# Nanobody substitutions against a DUF4189 domain-containing protein

The starting design is a nanobody that lies along a strand and an adjoining helical face of its target, a DUF4189 domain-containing protein from Pseudomonadota.

Target sequence: METRWGAIATDKESGKVGIFGDMTTRRKAETGAIAQCQRKGGADCKLQLTYYNQCGVLAWGSGKMSTASAPTLEEASELALNECERVGKDCEIFFSDCSYAKKVR

Starting nanobody: QVQLQESGGGLVQAGDSLRLSCAASGRTSRTHLMGWFRQAPGKEREFVAGINVRTGSTHYADFVKGRFTISRDNVKNTVYLQMNSLKPEDTAVYYCAASLARFGTFEPKSMPYWGQGTQVTVSS

A model of the two together, with the target as the first chain:
């Protein structure tokens, strides 16, 4: 089983998001997420979450952004929504990714 | 959080039609995407048709070629797959799936909620 990496980057001021998964290295996932956030117009994109062999999600509502990772999308989604709702309101999942380990051929 | 129940599968002859239903229950207010996937014996689960339940936007796999139509009834929290001109190669277990992601995709790994599946068998 080979590790697969994912990452989420955000610009909190503009609300721009980059998410990049299924990468063979941490660096590719992290740079890809930041680049995607910048391509969408984020002026100050920062890494929020890096994960491997798991799922990562971003929740957003009422000016609150939260990320979480977990072995399943269901678990990651609940963690992110609960954190978002702790301070924010009307939270939704915006982005999700699963970067699960891949069998080597 | 979200429970999905498929119905409407069965045994039909080539050329026949079937309508599949997927009723969603639980915390459905956060659901953005619902879709149909299918899995034939020995094959990987594949996308058939999807809908954004908030916007009504629909998406279809190439093999559908206008034979299937996905629709929604947001009052009943139900999504339908109207399957016309059925062929033996449409034989599969059909699964309903849902995602909370506003900007998600219709890849199987991207769908956190799944129904139990309903068998569709098309005889020649």
């Amino acid at each position: 089983m080979e590790t697969r990496w994912g990452a989420i980057a955000t610009d909190k001021e503009s609300g721009k998001v980059g998410i990049f998964g299924d990468m063979t290295t941490r660096r590719k996932a992290e740079t890809g997420a930041i680049a995607q956030c910048q391509r969408k117009g984020g002026a100050d994109c920062k890494l929020q979450l890096t994960y491997y062999n798991q799922c990562g999600v971003l929740a957003w509502g009422s000016g609150k952004m939260s990320t979480a990772s977990a072995p399943t999308l269901e678990e990651a989604s609940e963690l992110a929504l609960n954190e978002c709702e702790r301070v924010g309101k009307d939270c939704e999942i915006f982005f999700s990714d699963c970067s699960y380990a891949k069998k080597v051929r | 959080q979200v429970q999905l129940q498929e119905s409407g599968g069965g045994l039909v002859q080539a050329g026949d039609s079937l309508r599949l239903s997927c009723a969603a229950s639980g915390r459905t207010s956060r659901t953005h995407l619902m879709g149909w996937f299918r899995q034939a014996p020995g094959k990987e689960r594949e996308f058939v048709a999807g809908i954004n339940v908030r916007t009504g936007s629909t998406h279809y796999a190439d093999f559908v070629k206008g034979r299937f139509t996905i629709s929604r009834d947001n009052v009943k929290n139900t999504v339908y797959l109207q399957m016309n001109s059925l062929k033996p190669e449409d034989t599969a277990v059909y699964y309903c799936a849902a995602s909370l992601a506003r900007f998600g995709t219709f890849e199987p790994k991207s769908m956190p909620y799944w129904g139990q599946g309903t068998q569709v068998t098309v005889s020649s």

Numbering runs sequentially along each chain, without an antibody scheme. All structures and outcomes here come from computational prediction, not measurement.

In CDR3, Arg102 and Phe103 form backbone hydrogen bonds with the target strand at Ile93 and Phe94, Leu100 rests on target Ile93, and Lys109 reaches target Asp22, Asp97 and Cys98. The binder's Pro112, Tyr113 and Gln1 meet the helical face at Leu73, Glu74 and Glu78, respectively. In CDR1, Arg30 engages target Leu81 and Glu85, while His32 joins CDR2's Arg54 at target Glu92.

Each variant modifies the running best, initially this design. Substitutions are always in the nanobody.

## Arg102→Phe

Arg102→Phe is expected to hurt binding badly. Arginine bonds to the backbone of target Ile93 and lies against Phe94. With phenylalanine, no reliable complex emerges, perhaps because a rigid ring fits this strand pairing less easily.

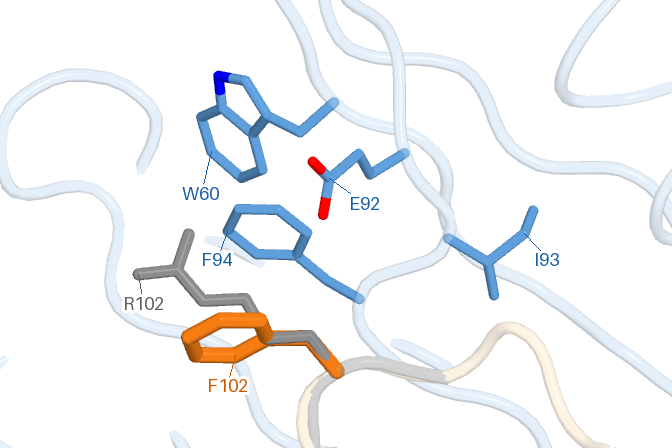
Arg102→Phe near target Glu92, Ile93 and Phe94, with the old side chain gray, the new one orange and target residues blue. Here and below, any dashes link polar atoms that lie close in one sampled model; a bond that most other predictions lack is treated as absent in the text.

## Arg30→Leu, Arg54→Gln, Leu100→Ala, Arg102→Thr

This variant scores far below the start. It removes the charges facing target Glu85 and Glu92 and shortens the side chains on Ile93 and Phe94. Its placement is uncertain, and the losses cannot be separated.

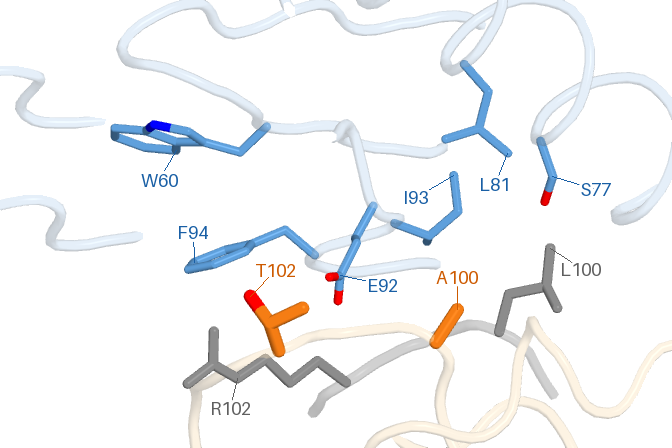
Arg102→Thr and Leu100→Ala near target Leu81, Ile93 and Phe94.

## Gly104→Ala

Gly104→Ala gives a poorer predicted binder. This CDR3 glycine only grazes target Phe94, yet the variant docks unreliably. The loop may need glycine's backbone freedom or lack room for a methyl group.

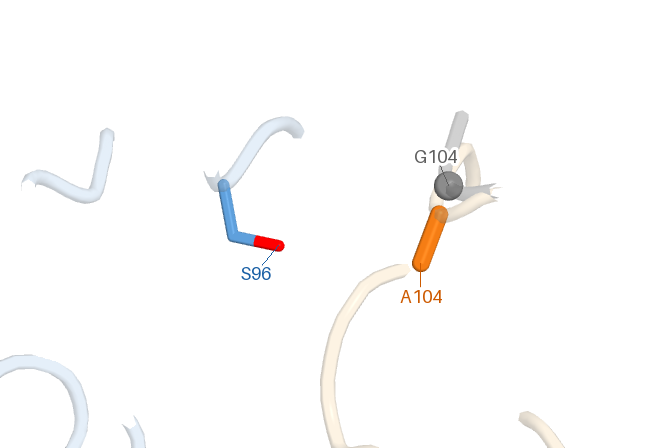
Gly104→Ala near target Ser96.

## Tyr113→Trp

Tyr113→Trp is predicted to impair binding severely. Tyrosine rests against target Glu74, and the larger indole may fit poorly there, though the variant's pose is too uncertain to tell.

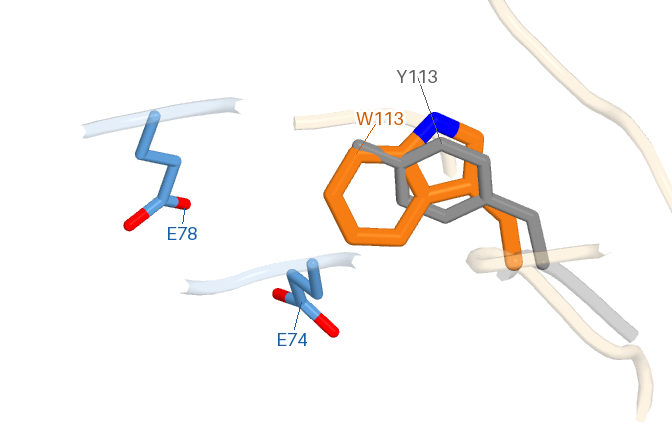
Tyr113→Trp near target Glu74 and Glu78.

## Arg30→Lys, His32→Lys, Ala101→Phe, Phe103→Leu

Together these score far below the start, with no dependable pose. Lysines should suit target Glu85 and Glu92 electrostatically, but the variant also adds bulk beside the target strand and removes the ring lying on Phe94 and Phe95.

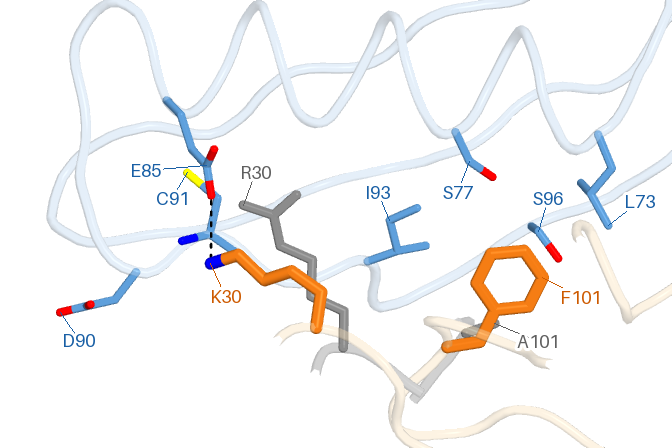
Arg30→Lys and Ala101→Phe near target Glu85, Ile93 and Ser96.

## Pro112→Ile

Pro112→Ile is expected to help, and it becomes the running best. Proline touches target Leu73, whereas isoleucine covers Glu74 as well, although the binder's Tyr113 loosens its contact there. A branched hydrophobic side chain plausibly fits this helix surface better.

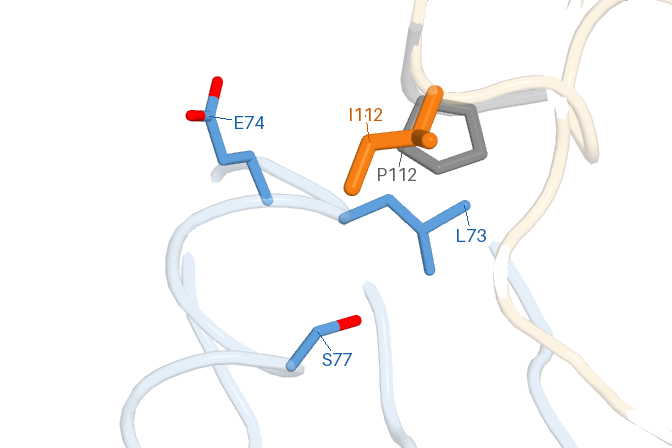
Pro112→Ile near target Leu73, Glu74 and Ser77.

## Lys109→Arg

Lys109→Arg makes a much poorer predicted binder than the running best. Both residues form a salt bridge with target Asp22 and a hydrogen bond to the Cys98 backbone. Elsewhere, the binder's Arg30 loses a backbone bond to target Cys91, but the contacts hardly explain so large a drop.

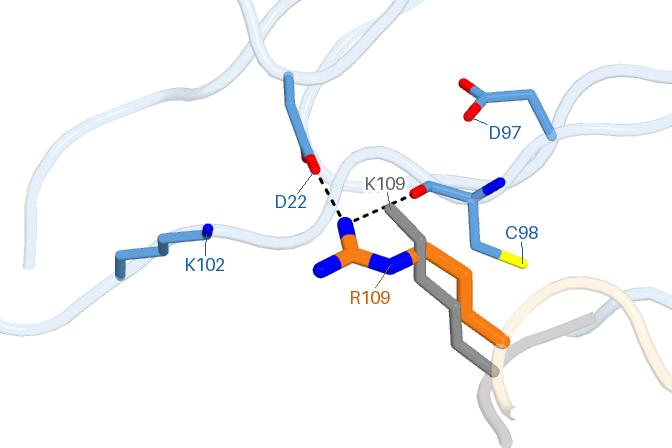
Lys109→Arg near target Asp22, Asp97 and Cys98.

## Arg30→Val, Arg102→Leu, Gly104→Asn, Tyr113→Thr

This combination is expected to hurt considerably, and it leaves the docking unresolved. Valine cannot reproduce Arg30's salt bridge to target Glu85, and Gly104 again gains a side chain. Either could contribute, as could the other changes.

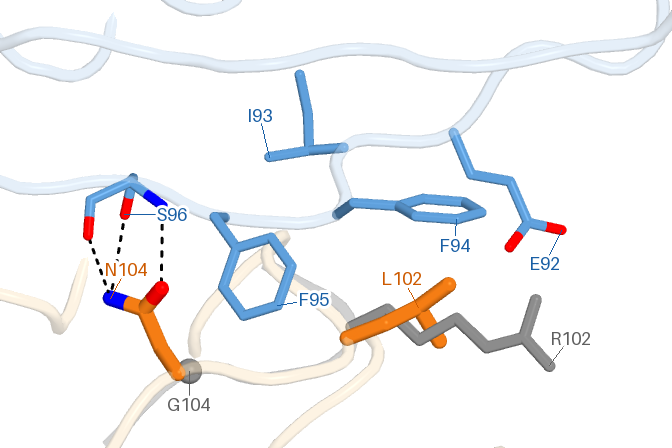
Arg102→Leu and Gly104→Asn along target Glu92 to Ser96.

## His32→Tyr, Arg102→Ile, Phe103→Asn, Lys109→Ser

These substitutions are predicted to impair binding sharply. Asparagine lacks the ring that covers target Phe94 and Phe95, and serine cannot form a salt bridge with Asp22. No trustworthy pose remains for judging the individual changes.

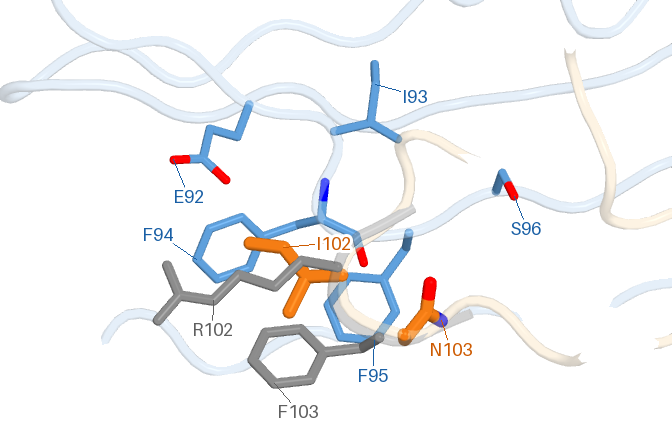
Arg102→Ile and Phe103→Asn along target Glu92 to Ser96.

## Arg54→Lys, Arg102→Ile, Lys109→Arg, Ile112→His

This variant scores above the running best and replaces it. Ile102 keeps the backbone bond to target Ile93 and packs against Glu92 and Phe94. Arg109 lies on target Asp22, pairs with Asp97 and bonds backbone to backbone with Cys98. His112 retains target Leu73 and trades Glu74 packing for a hydrogen bond to Ser77.

Lys54 lets go of target Glu92 and His32 loses its hydrogen bond there, but the binder's Arg30 takes over the salt bridge. Ala101 settles on target Phe95, and Ser110 bonds to Ser96. CDR3 seems to seat more fully along the strand, though no substitution can be credited alone. Since Lys109→Arg scored poorly by itself, its effect appears to depend on context.

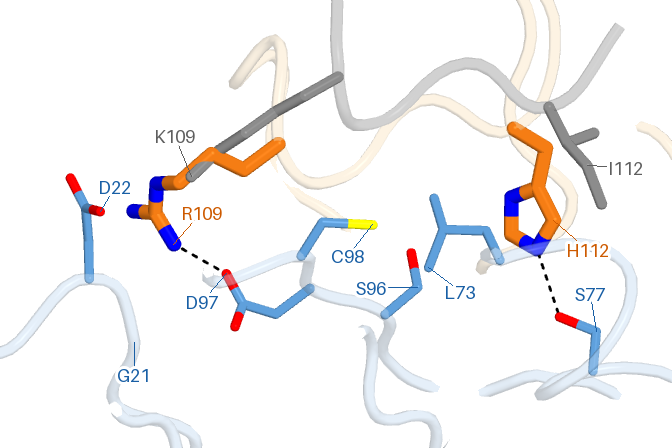
Lys109→Arg and Ile112→His near target Asp22, Leu73, Ser77, Asp97 and Cys98.

## Ala101→Gly, Ile102→Leu, Gly104→Ser, His112→Trp

The result is a far poorer predicted binder, with no settled placement. Glycine removes the methyl group on target Phe95, and tryptophan adds bulk where histidine meets Leu73 and Ser77. The changes at 102 and 104 may also disturb the loop.

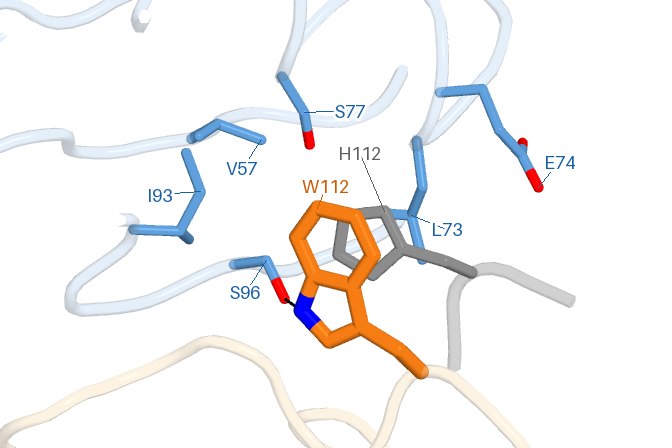
His112→Trp near target Leu73, Ser77, Ile93 and Ser96.

## Leu100→Phe, Ala101→Lys, Arg109→Thr, Ser110→Asn

This set scores far below the running best. Larger residues at 100 and 101 may crowd target Ile93 and Phe95, threonine gives up the charge facing Asp97, and asparagine replaces the serine bonded to Ser96. No credible complex distinguishes these explanations.

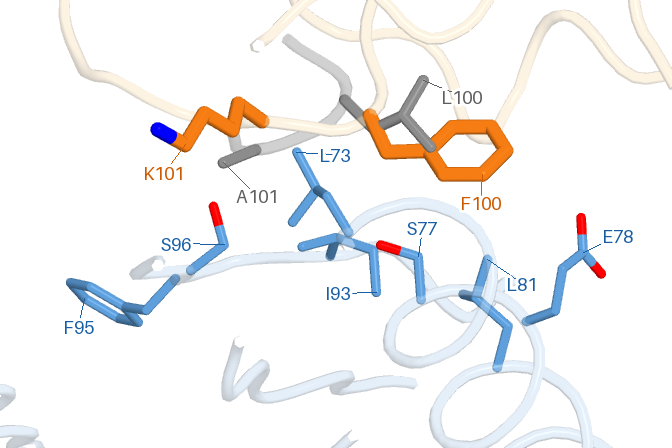
Ala101→Lys and Leu100→Phe near target Ile93, Phe95 and Ser96.

## His32→Glu

His32→Glu is expected to hurt greatly. Histidine sits against target Glu92, so glutamate would bring like charges together. That repulsion probably explains why the variant finds no convincing pose.

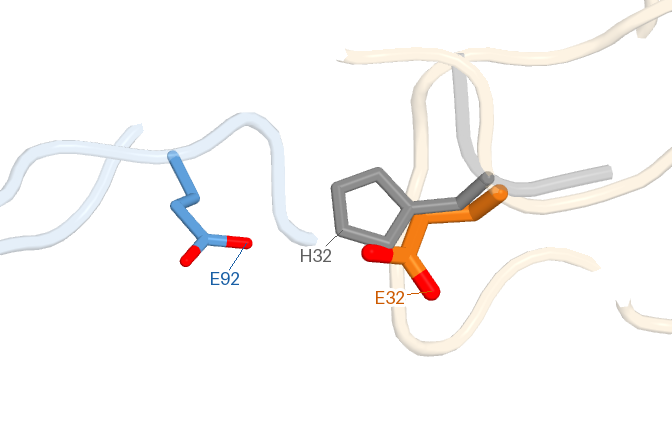
His32→Glu near target Glu92.

## Ile102→Phe

Ile102→Phe is predicted to impair binding. Phenylalanine keeps the backbone bond to target Ile93 and adds one to Phe94, while the binder's Tyr113 bonds to Glu74. However, the packing on target Glu92 and Phe94 disappears, suggesting that side-chain fit outweighs the added bonds.

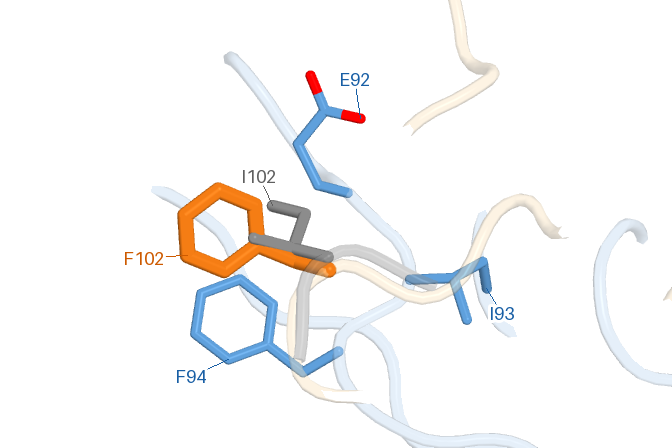
Ile102→Phe near target Glu92, Ile93 and Phe94.

## His112→Trp

Alone, His112→Trp scores far below the running best. The indole spreads over target Leu73, Ser77, Ile93 and Ser96, bonding to Ser96 instead of Ser77. Despite new hydrogen bonds elsewhere, the binder's Ser110 loses its bonds to target Ser96, and Arg109 keeps a bond to Cys98 but loses their backbone pairing. The large ring seems to displace the neighboring loop.

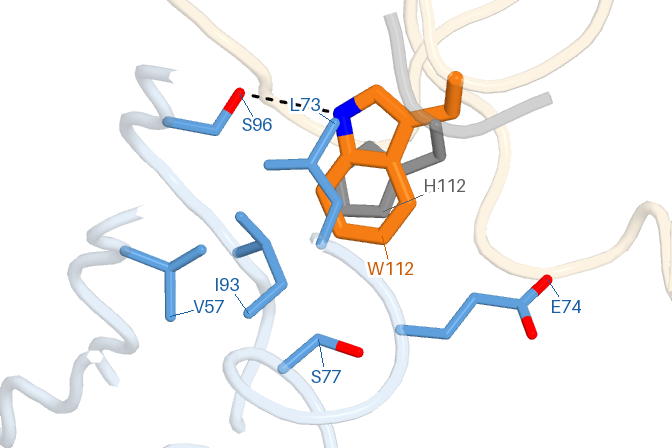
His112→Trp amid target Leu73, Ser77, Ile93 and Ser96.

## Ile102→Phe, Phe103→Ala, Arg109→Lys, Ser110→Thr

This variant is a poorer predicted binder. Phe102 packs along the target strand, and Ala103 retains its contacts with Phe94 and Phe95, though with less surface. Lys109 pairs with target Asp22 and Asp97 but releases Cys98, and Thr110 keeps only part of the bonding to Ser96. At target Glu92, His32 regains a hydrogen bond while Arg30 loses its salt bridge. Looser anchoring at the strand's end may contribute.

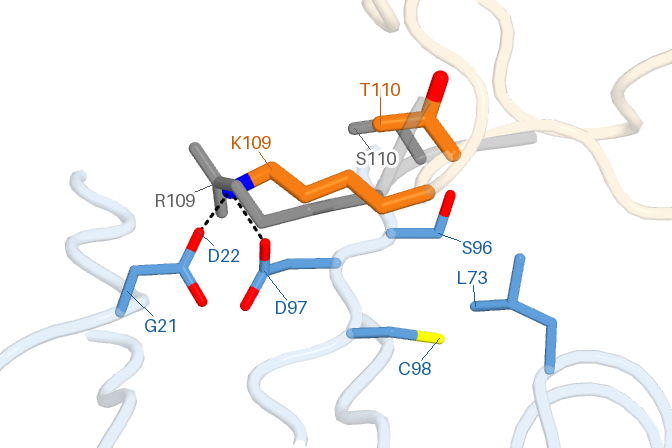
Arg109→Lys and Ser110→Thr near target Asp22, Ser96, Asp97 and Cys98.

## Ser99→Gly, Phe103→Pro, Ser110→Thr, His112→Ser

These changes are expected to hurt severely and yield no reliable docking. Proline is one suspect, since it has neither Phe103's aromatic ring nor a backbone NH for strand pairing. The other changes lie near target Ser96 and Leu73 and could also matter.

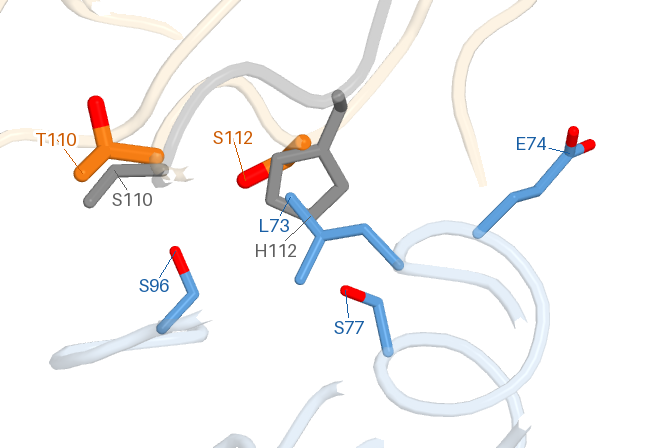
His112→Ser and Ser110→Thr near target Leu73, Ser77 and Ser96.

## Thr105→Gly

Thr105→Gly is predicted to improve binding and becomes the running best. Neither residue at this CDR3 position touches the target consistently, so contacts do not explain the gain. Glycine may let the loop turn with less strain.

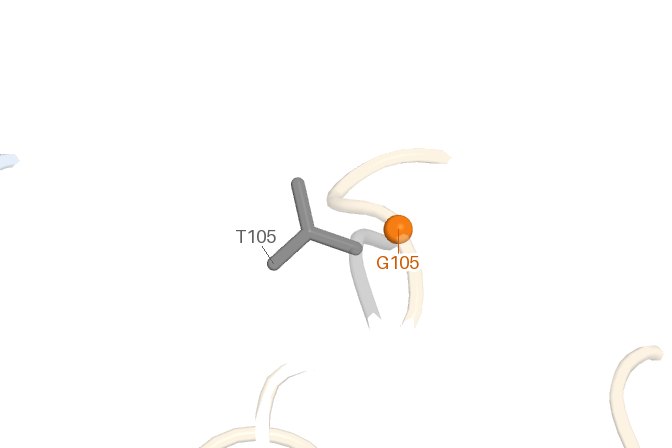
Thr105→Gly, with no target residue close enough to be drawn.

## Thr31→Ile, Ile102→Arg, Arg109→Lys, His112→Ala

This variant scores below the running best. Position 31 in CDR1 remains off the target. Arg102 gains a salt bridge to target Glu92, but the binder's Arg30 loses its bonds to Glu92 and Cys91. Lys109 pairs with target Asp22 instead of Asp97, Ala112 keeps Leu73 but cannot bond to Ser77, and Ser110 loses a bond to Ser96. The new bridge apparently cannot offset these losses.

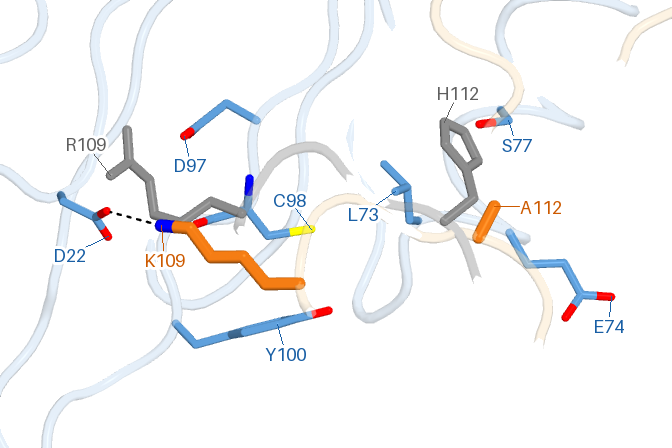
Arg109→Lys and His112→Ala near target Asp22, Leu73, Ser77 and Asp97.

## The resulting design

The best design overall carries Arg54→Lys, Arg102→Ile, Thr105→Gly, Lys109→Arg and Pro112→His. It is a far better predicted binder than the start, with a confidently modelled interface.

Final nanobody: QVQLQESGGGLVQAGDSLRLSCAASGRTSRTHLMGWFRQAPGKEREFVAGINVKTGSTHYADFVKGRFTISRDNVKNTVYLQMNSLKPEDTAVYYCAASLAIFGGFEPRSMHYWGQGTQVTVSS

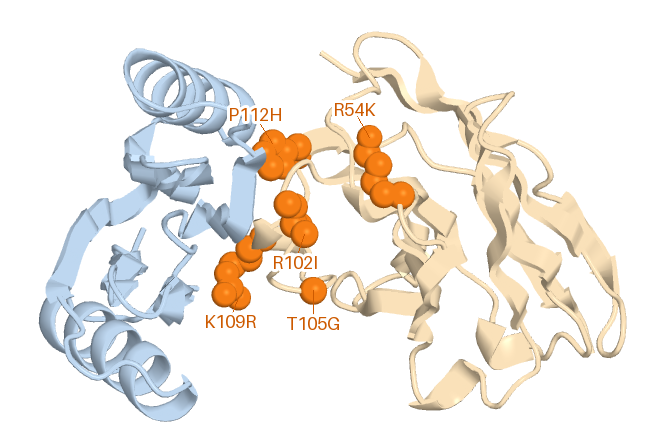
The whole final complex, with the target pale blue, the binder pale orange and side chains that differ from the start as orange spheres.

## What this target wants

The predictions favor a CDR3 paired with the target's backbone from Ile93 to Cys98. Binder Leu100, Ala101, Ile102 and Phe103 supply hydrophobic cover for target Ile93 to Phe95, while a small polar Ser110 bonds to Ser96. Glycines at binder positions 104 and 105 appear to suit the loop.

The acidic flanks favor positive partners: binder Arg30 at target Glu92, with His32 alongside, and Arg109 at Asp22 and Asp97, though that arginine was favored only with accompanying changes. On the helix, binder position 112 suits a medium-sized side chain covering target Leu73, with histidine also bonding to Ser77, while Tyr113 covers Glu74.

The predictions argue against negative charge at binder position 32, phenylalanine at 102, alanine at 104 and tryptophan at 112 or 113. Added contacts appear to be a poor trade when they loosen the loop's hold on the strand.